Researcher: The target is a resolvase/invertase-type recombinase catalytic domain-containing protein from Bacillota: MAKTKILVLVKANPSPFAKEVLQYQEKLIRENIDLSKVTLCGTYRFIGKELNFNSFKESCIIQKIRARSIDQIMIISKNIISSDISVCNDFEYFCNHYGVDLIELSSLFQVMNEIIRILR

The starting binder is an antibody Fv: VH: QVQLVQSGAEVKKPGASVKVSCKASGYTSKNYVDHWVRQAPGQGLEWMGYIWPEKGNLKYNEKFRGKATMTSDTSASTAYMELSSLRSDDTAVYYCAREIMKHGTMEYWGQGTTVTVSS VL: DIVMTQSPSTLSASVGDRVTITCKASQDVDDDLAWYQQKPGKAPKLLISDASTLQSGVPSRFSGSGSGTEFTLTISSLQPDDFATYFCQQKFSPSVTFGQGTKLEIK

A model of the two together, with the target as the first chain:
């Protein structure tokens, strides 16, 4: 049957360890997907304190969402998108309009909650 | 298929509160968004906000922040919208409308609840 | 907020006429626009999503077109049941906005 089309989104704050933080997030997400059931359509890596919705709106990710070419975006937690929860919620709602579900690994495991605290 | 039934008309004095209910029946998915839309007499449609019960997200039109409070009781399949500190210019028909995921539009509408605020 | 401006505000027409209603957005909303019909005393009814996609059960005489900032709703041959107020709505932003409405009246 048709595989679920997913994007992986990882973000780290600027620091000497930003690359390692990104790699760790990507590793955790990849360990929690079944490649026999999903098609990985891309991985988007950002280094920055905040993703603001207007800048994010013009990104390659926004174009894929609007094209309805993906089914899910996988992240550790939506809090990595912004410290402003309303921005995170707006992004999630935008995704839903195009049939894209935002999958947070933090909601799946208690251990993931501790990891999110460290990555913030 | 999906039917939204709202609570009945209300007549209130200035300063009071009112809580409008919107009960859903028929086939429903867990991934839906309930909107509230106001229509003052002889006026157009004005979006008040949404609540997304599955995710726990909500958003208010800034005009109604502090005036309206949206809640949901998913076990009763009922959305609520409460208006506080009512004024005469809150007189309007209040609609609930349901967005079923992946369309971004309001596919199902309640019949509307008339709220009249008069001294 | 994205401002949606409809024209005309009121349109008088006869049964059988072809009518066109315009909706202009204050910014590019791609094809993220819906049209609703509202009859007096009734809730709005969704007619068209994504600028041109006709909802199930909506008569084929209704059509929508446009993208970006300018959109039209067309009724190819007006029927008695079509006299109503029509609203556009953008879904591009999480902050939903409606046009002010176009009242279609019997001439």
């Amino acid at each position: 049957m048709a595989k679920t089309k997913i994007l992986v989104l990882v973000k780290a704050n600027p620091s000497p360890f930003a690359k390692e933080v990104l790699q760790y997030q990507e590793k955790l997400i990849r360990e929690n997907i079944d490649l026999s059931k999903v098609t990985l359509c891309g991985t988007y890596r950002f280094i920055g304190k905040e993703l603001n919705f207007n800048s994010f709106k013009e990104s390659c990710i926004i174009q894929k969402i609007r094209a309805r070419s993906i089914d899910q975006i996988m992240i550790i937690s939506k809090n990595i998108i912004s410290s402003d929860i309303s921005v995170c919620n707006d992004f999630e709602y935008f995704c839903n309009h195009y049939g894209v579900d935002l999958i947070e690994l933090s909601s799946l495991f208690q251990v993931m909650n501790e990891i999110i605290r460290i990555l913030r | 298929q999906v039917q939204l039934v709202q609570s009945g008309a209300e007549v209130k004095k200035p300063g009071a509160s009112v809580k409008v209910s919107c009960k859903a029946s028929g086939y429903t998915s867990k991934n839906y968004v309930d909107h509230w839309v106001r229509q003052a007499p002889g006026q157009g449609l004005e979006w008040m906000g949404y609540i997304w019960p599955e995710k726990g997200n909500l958003k208010y039109n800034e005009k109604f922040r502090g005036k309206a409070t949206m809640t949901s009781d998913t076990s009763a399949s009922t959305a609520y919208m409460e208006l506080s500190s009512l004024r005469s210019d809150d007189t309007a028909v209040y609609y609930c409308a349901r967005e079923i995921m992946k369309h971004g539009t309001m596919e199902y509408w309640g019949q509307g609840t008339t709220v009249t605020v008069s001294s | 907020d994205i401002v949606m401006t409809q024209s005309p505000s009121t349109l008088s027409a006869s049964v059988g006429d072809r009518v066109t209603i315009t909706c202009k957005a204050s910014q590019d909303v791609d094809d993220d626009l819906a049209w609703y019909q509202q009859k007096p005393g009734k809730a709005p009814k969704l007619l068209i999503s994504d600028a041109s996609t006709l909802q199930s059960g909506v008569p084929s005489r209704f059509s929508g077109s446009g993208s970006g900032t300018e959109f039209t709703l067309t009724i190819s041959s007006l029927q008695p049941d079509d006299f109503a107020t029509y609203f556009c709505q953008q879904k591009f932003s999480p902050s939903v906005t409606f046009g002010q409405g176009t009242k279609l009246e019997i001439k």

Where do they meet?

Modeller: On a mostly helical target surface, where Tyr93, Asn96, His97 and Tyr98 are joined by acidic Asp90 and Glu92 and basic Arg66 and Arg68. All structures and binding outcomes here are computed, so experiments might disagree. Antibody residues are marked heavy or light and numbered sequentially along each chain; unmarked residues are the target's.

Researcher: What does threonine in place of heavy Asn57 do?

Modeller: That CDR-H2 asparagine rests against Asn89 and hydrogen-bonds to Glu92. The candidate ranks higher and becomes the baseline for further replacements. Threonine still touches Asn89 but gives up the hydrogen bond, so the contacts don't explain the gain.

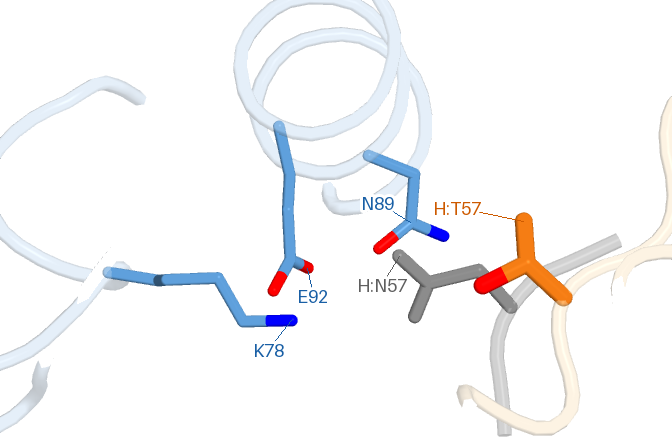
Threonine (orange) in place of heavy Asn57 (gray), with target Asn89 and Glu92 (blue). Here and below, any dashes link polar atoms that lie close in one sampled model; the text follows the consensus of the predictions, so the two can differ.

Researcher: And tyrosine in place of light Asp30?

Modeller: This aspartate, in CDR-L1, forms a salt bridge with Arg66. The candidate is predicted to bind more tightly and is carried forward. Tyrosine lies against Arg66, and light Phe92 gains contact with Phe94. A ring may suit arginine's flat face, while light Asp32 still supplies an opposite charge.

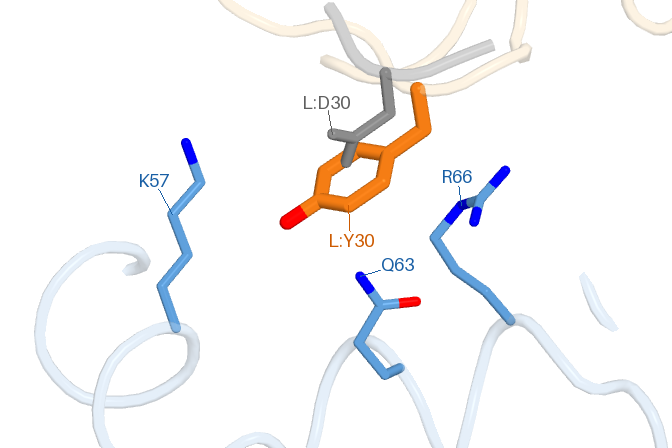
Tyrosine in place of light Asp30, near target Lys57, Gln63 and Arg66.

Researcher: What about arginine in place of heavy Tyr50, with leucine in place of heavy Trp52?

Modeller: Both CDR-H2 rings press against Tyr93, and the tryptophan also covers Glu92 and Asn96. The pair ranks far lower, so the baseline stays. Both new residues touch Tyr93, and arginine pairs with Asp90, but leucine misses Glu92 and Asn96. Heavy Asn31 also loses its hydrogen bond to Asn96. The added salt bridge probably cannot repay the lost aromatic surface.

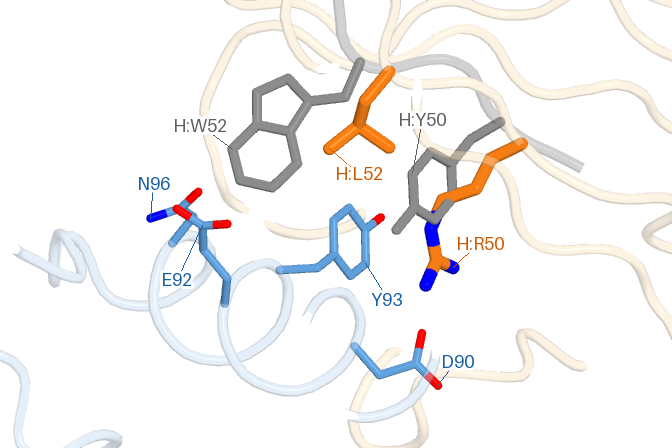
Arginine in place of heavy Tyr50 and leucine in place of heavy Trp52, with target Asp90, Glu92, Tyr93 and Asn96.

Researcher: Threonine in place of heavy Leu58, plus proline in place of light Val96?

Modeller: Neither original residue, in CDR-H2 and CDR-L3 respectively, touches the target consistently. Together the replacements are predicted to stabilize the complex, and both join the baseline. They make no lasting contact either, but the backbone of heavy Gly104 now hydrogen-bonds to His97, and heavy Glu99 shifts its packing from His97 to Tyr93. An indirect effect on loop shape is plausible, though neither replacement can be credited alone.

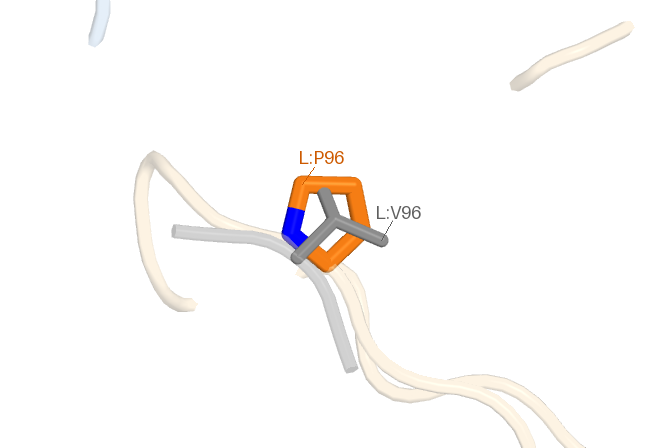
Proline in place of light Val96, with no target residue close enough to draw.

Researcher: How about tryptophan in place of light Tyr30 and asparagine in place of light Asp32?

Modeller: The tyrosine leans on Arg66; the aspartate forms a salt bridge with it, and both touches and hydrogen-bonds to Tyr98. This candidate is predicted to bind far more weakly and is dropped. Tryptophan reaches Arg66 and Phe94, and asparagine hydrogen-bonds to His97 and Tyr98. The salt bridge disappears, as does the backbone bond from light Lys91 to His97. Lost charge and added bulk may both contribute.

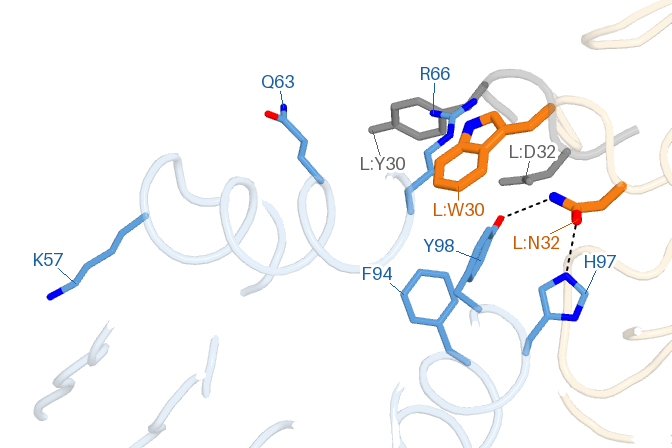
Tryptophan in place of light Tyr30 and asparagine in place of light Asp32, with target Arg66, Phe94, His97 and Tyr98.

Researcher: And just isoleucine in place of light Asp32, the partner of Arg66 and Tyr98?

Modeller: It ranks lower than the baseline. Isoleucine fits against Phe94, His97 and Tyr98, but its side chain can form neither the salt bridge nor the hydrogen bond. Heavy-chain hydrogen bonds to His97 and Arg68 also go. Hydrophobic contact seems a poor substitute for the carboxylate.

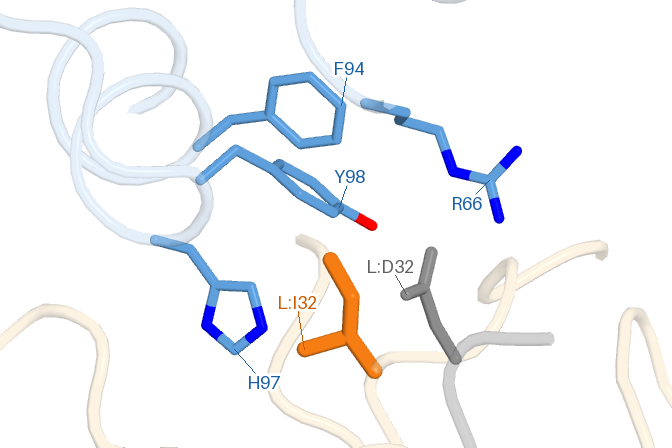
Isoleucine in place of light Asp32, among target Arg66, Phe94, His97 and Tyr98.

Researcher: Suppose isoleucine in place of light Asp32 comes with threonine in place of heavy Gly104?

Modeller: The aspartate holds Arg66 and Tyr98, while the CDR-H3 glycine bonds to His97 through its backbone. The combination is predicted to destabilize the complex and is not kept. Isoleucine touches Arg66 and Tyr98, and threonine meets Arg68, but the original polar bonds at both positions are gone, which likely outweighs that packing.

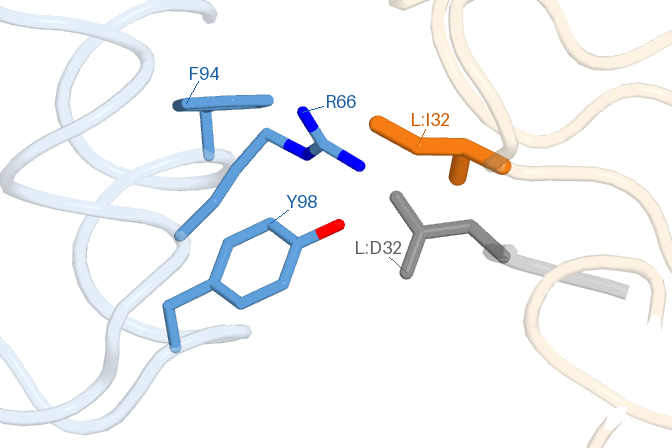
Isoleucine in place of light Asp32, beside target Arg66, Phe94 and Tyr98.

Researcher: What of threonine in place of heavy Asn31, with tryptophan in place of light Pro94?

Modeller: The CDR-H1 asparagine hydrogen-bonds to Asn96, and the CDR-L3 proline sits against Asp90 and Tyr93. This candidate ranks far lower than the baseline. Threonine has no persistent target contact, while tryptophan keeps proline's partners, reaches Phe53 and hydrogen-bonds to Asp90. The cost could lie in the missing Asn96 bond, the loss of proline's rigidity, or both.

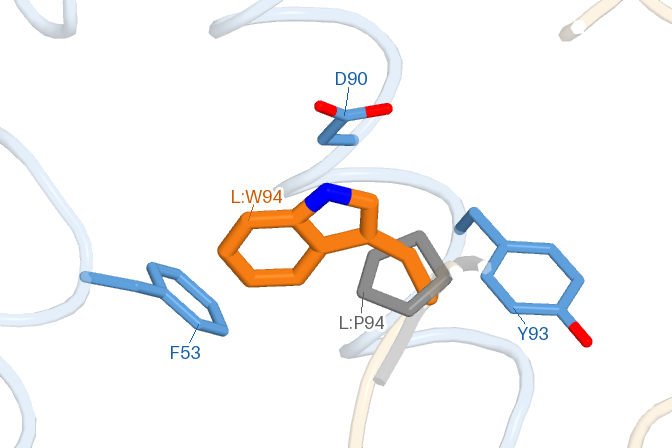
Tryptophan in place of light Pro94, with target Phe53, Asp90 and Tyr93.

Researcher: Asparagine in place of light Asp31?

Modeller: In the baseline, this aspartate also forms a salt bridge with Arg66. The candidate ranks about the same, and the baseline stands. Asparagine hydrogen-bonds to Arg66, suggesting that a neutral polar contact is enough here.

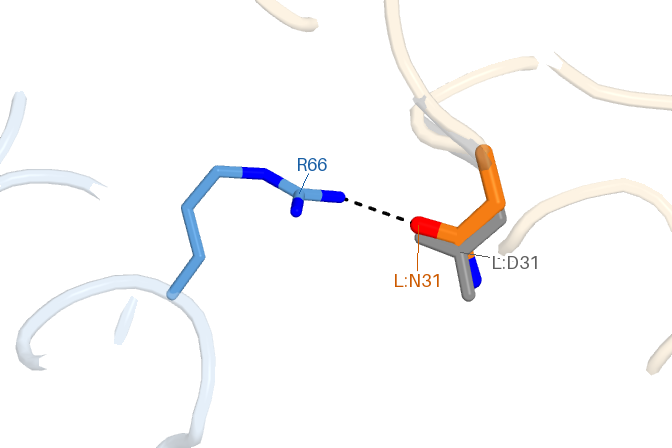
Asparagine in place of light Asp31, next to target Arg66.

Researcher: Alanine in place of heavy Thr57?

Modeller: The threonine now only grazes Asn89. The alanine candidate is predicted to bind more weakly, so threonine stays. Alanine grazes Asn89 too, so direct contacts offer little explanation; threonine's branched side chain may help support the loop.

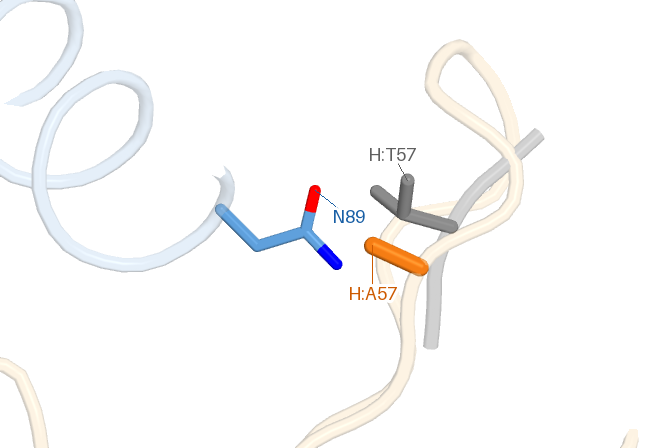
Alanine in place of heavy Thr57, near target Asn89.

Researcher: What happens with glutamine in place of heavy Asn31 and glutamate in place of light Asp31?

Modeller: These lengthen the side chains that bond to Asn96 and Arg66, respectively. The pair ranks lower and is set aside. Glutamate retains the salt bridge, but glutamine merely brushes Asn96. That hydrogen bond may depend on asparagine's length, although the two effects aren't separated.

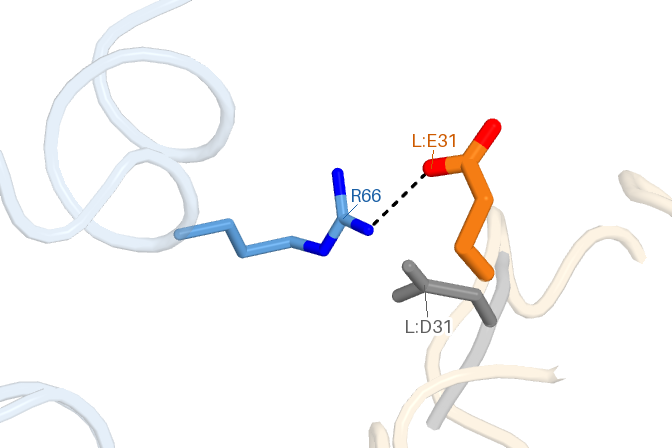
Glutamate in place of light Asp31, beside target Arg66.

Researcher: Valine in place of light Asp32, together with tyrosine in place of light Lys91?

Modeller: The aspartate engages Arg66 and Tyr98. The CDR-L3 lysine sits near Arg68, another positive charge, and its backbone hydrogen-bonds to His97. The replacements are predicted to destabilize the complex greatly, and neither is kept. Valine only skims Arg66, His97 and Tyr98, while tyrosine rests on His97 without the backbone bond. Any relief from charge repulsion appears too small to offset the lost polar bonds.

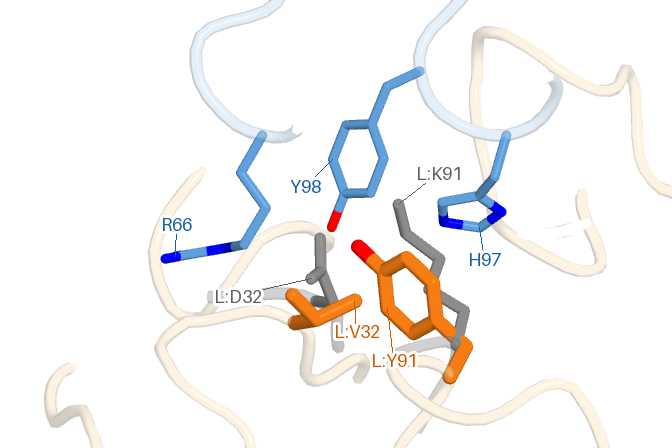
Valine in place of light Asp32 and tyrosine in place of light Lys91, with target Arg66, His97 and Tyr98.

Researcher: Lysine in place of light Tyr30, the ring against Arg66?

Modeller: It is predicted to bind more weakly than the baseline. Lysine still lies along Arg66, but light Asp32 loses its packing with Tyr98, and light Phe92 with Phe94. A flexible, positive side chain is probably a poorer neighbour for arginine.

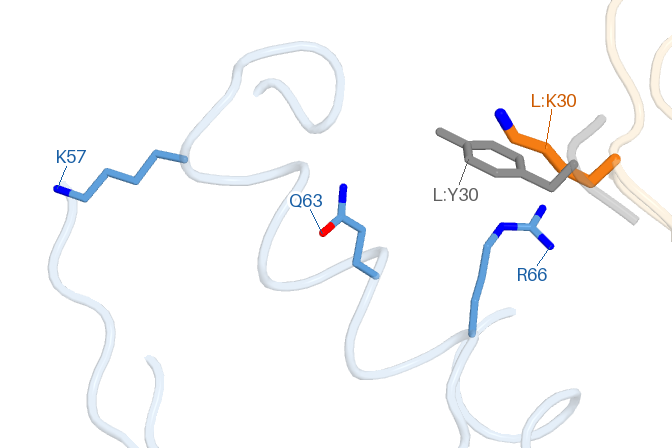
Lysine in place of light Tyr30, with target Lys57, Gln63 and Arg66.

Researcher: And tryptophan in place of light Tyr30 by itself, at that same Arg66 contact?

Modeller: It ranks lower, so tyrosine remains. Tryptophan spreads across Lys57, Ile62, Arg66 and Phe94, yet packing is lost between light Asp32 and Tyr98 and between heavy Glu99 and Tyr93. The larger ring may disturb the wider fit. The drop is steeper when asparagine also replaces light Asp32, suggesting that replacement carries its own cost.

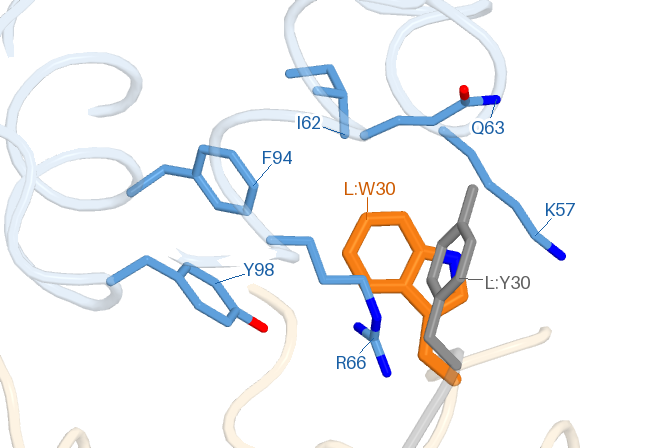
Tryptophan in place of light Tyr30, among target Lys57, Ile62, Arg66 and Phe94.

Researcher: Phenylalanine in place of heavy Trp52?

Modeller: The tryptophan spans Glu92, Tyr93 and Asn96. Predicted binding is essentially unchanged, and the baseline is retained. Phenylalanine keeps only the Asn96 contact, and heavy Lys55 loses its salt bridge to Glu92. A smaller ring apparently suffices, and those Glu92 contacts may add little.

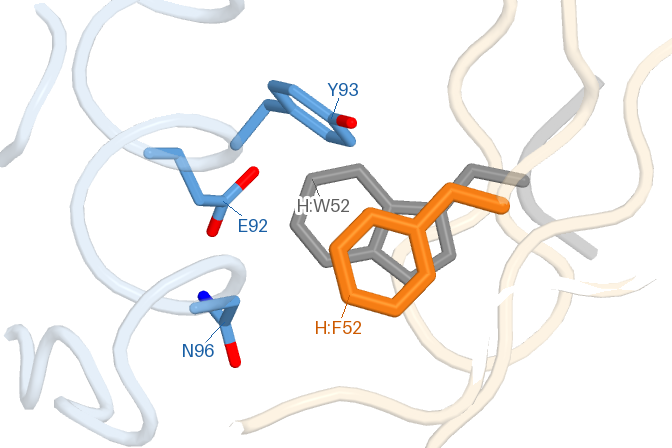
Phenylalanine in place of heavy Trp52, with target Glu92, Tyr93 and Asn96.

Researcher: What about arginine in place of heavy Gly104, with phenylalanine in place of light Tyr30?

Modeller: Glycine's backbone bonds to His97, and tyrosine covers Arg66. This candidate ranks lower than the baseline. Phenylalanine touches Lys57 and Arg66. Arginine contacts His97 and hydrogen-bonds to Tyr98, but loses the backbone bond and brings positive charge close to Arg68. That may explain the drop, though the missing tyrosine hydroxyl could also matter.

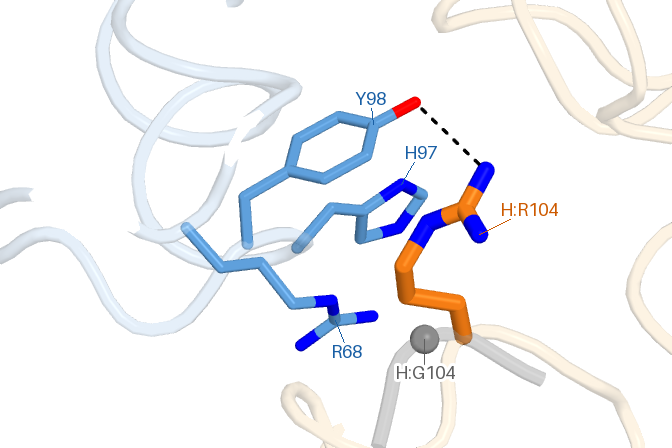
Arginine in place of heavy Gly104, near target Arg68, His97 and Tyr98.

Researcher: Which design comes out best overall?

Modeller: The one carrying heavy Thr57, heavy Thr58, light Tyr30 and light Pro96. It ranks far higher than the start, and its interface is predicted with confidence: VH: QVQLVQSGAEVKKPGASVKVSCKASGYTSKNYVDHWVRQAPGQGLEWMGYIWPEKGTTKYNEKFRGKATMTSDTSASTAYMELSSLRSDDTAVYYCAREIMKHGTMEYWGQGTTVTVSS VL: DIVMTQSPSTLSASVGDRVTITCKASQDVYDDLAWYQQKPGKAPKLLISDASTLQSGVPSRFSGSGSGTEFTLTISSLQPDDFATYFCQQKFSPSPTFGQGTKLEIK

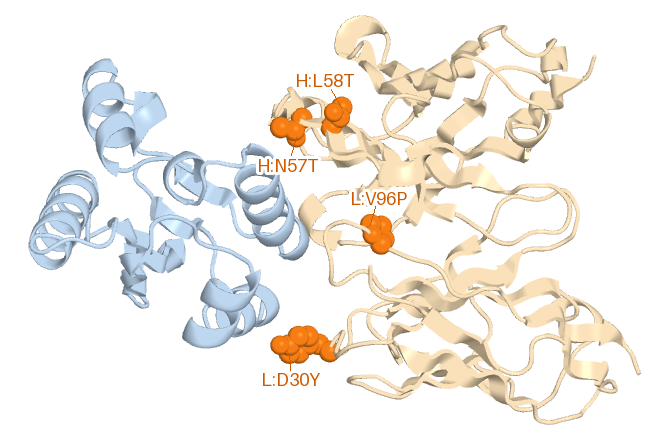
The whole final complex, with the target pale blue, the binder pale orange and side chains that differ from the start as orange spheres.

Researcher: So what does this target want from a binder?

Modeller: Around Arg66 and Tyr98, the predictions favor the carboxylate of light Asp32 and the ring of light Tyr30, while light position 31 accepts aspartate or asparagine. Around Tyr93 and Asn96, they favor heavy Tyr50 alongside tryptophan or phenylalanine at heavy position 52. The best design also holds Asn96 through heavy Asn31, and His97 through heavy Glu99 and the backbones of heavy Gly104 and light Lys91. Heavy Thr57 is favored despite little direct contact, as is the pairing of heavy Thr58 with light Pro96.

The predictions argue against hydrophobic replacements for light Asp32, lysine or tryptophan at light position 30, and removing both CDR-H2 rings together. Bulk at heavy Gly104 or light Pro94 looks risky, though that evidence comes only from paired replacements. Extra contact that comes at the expense of existing polar bonds usually ranks lower.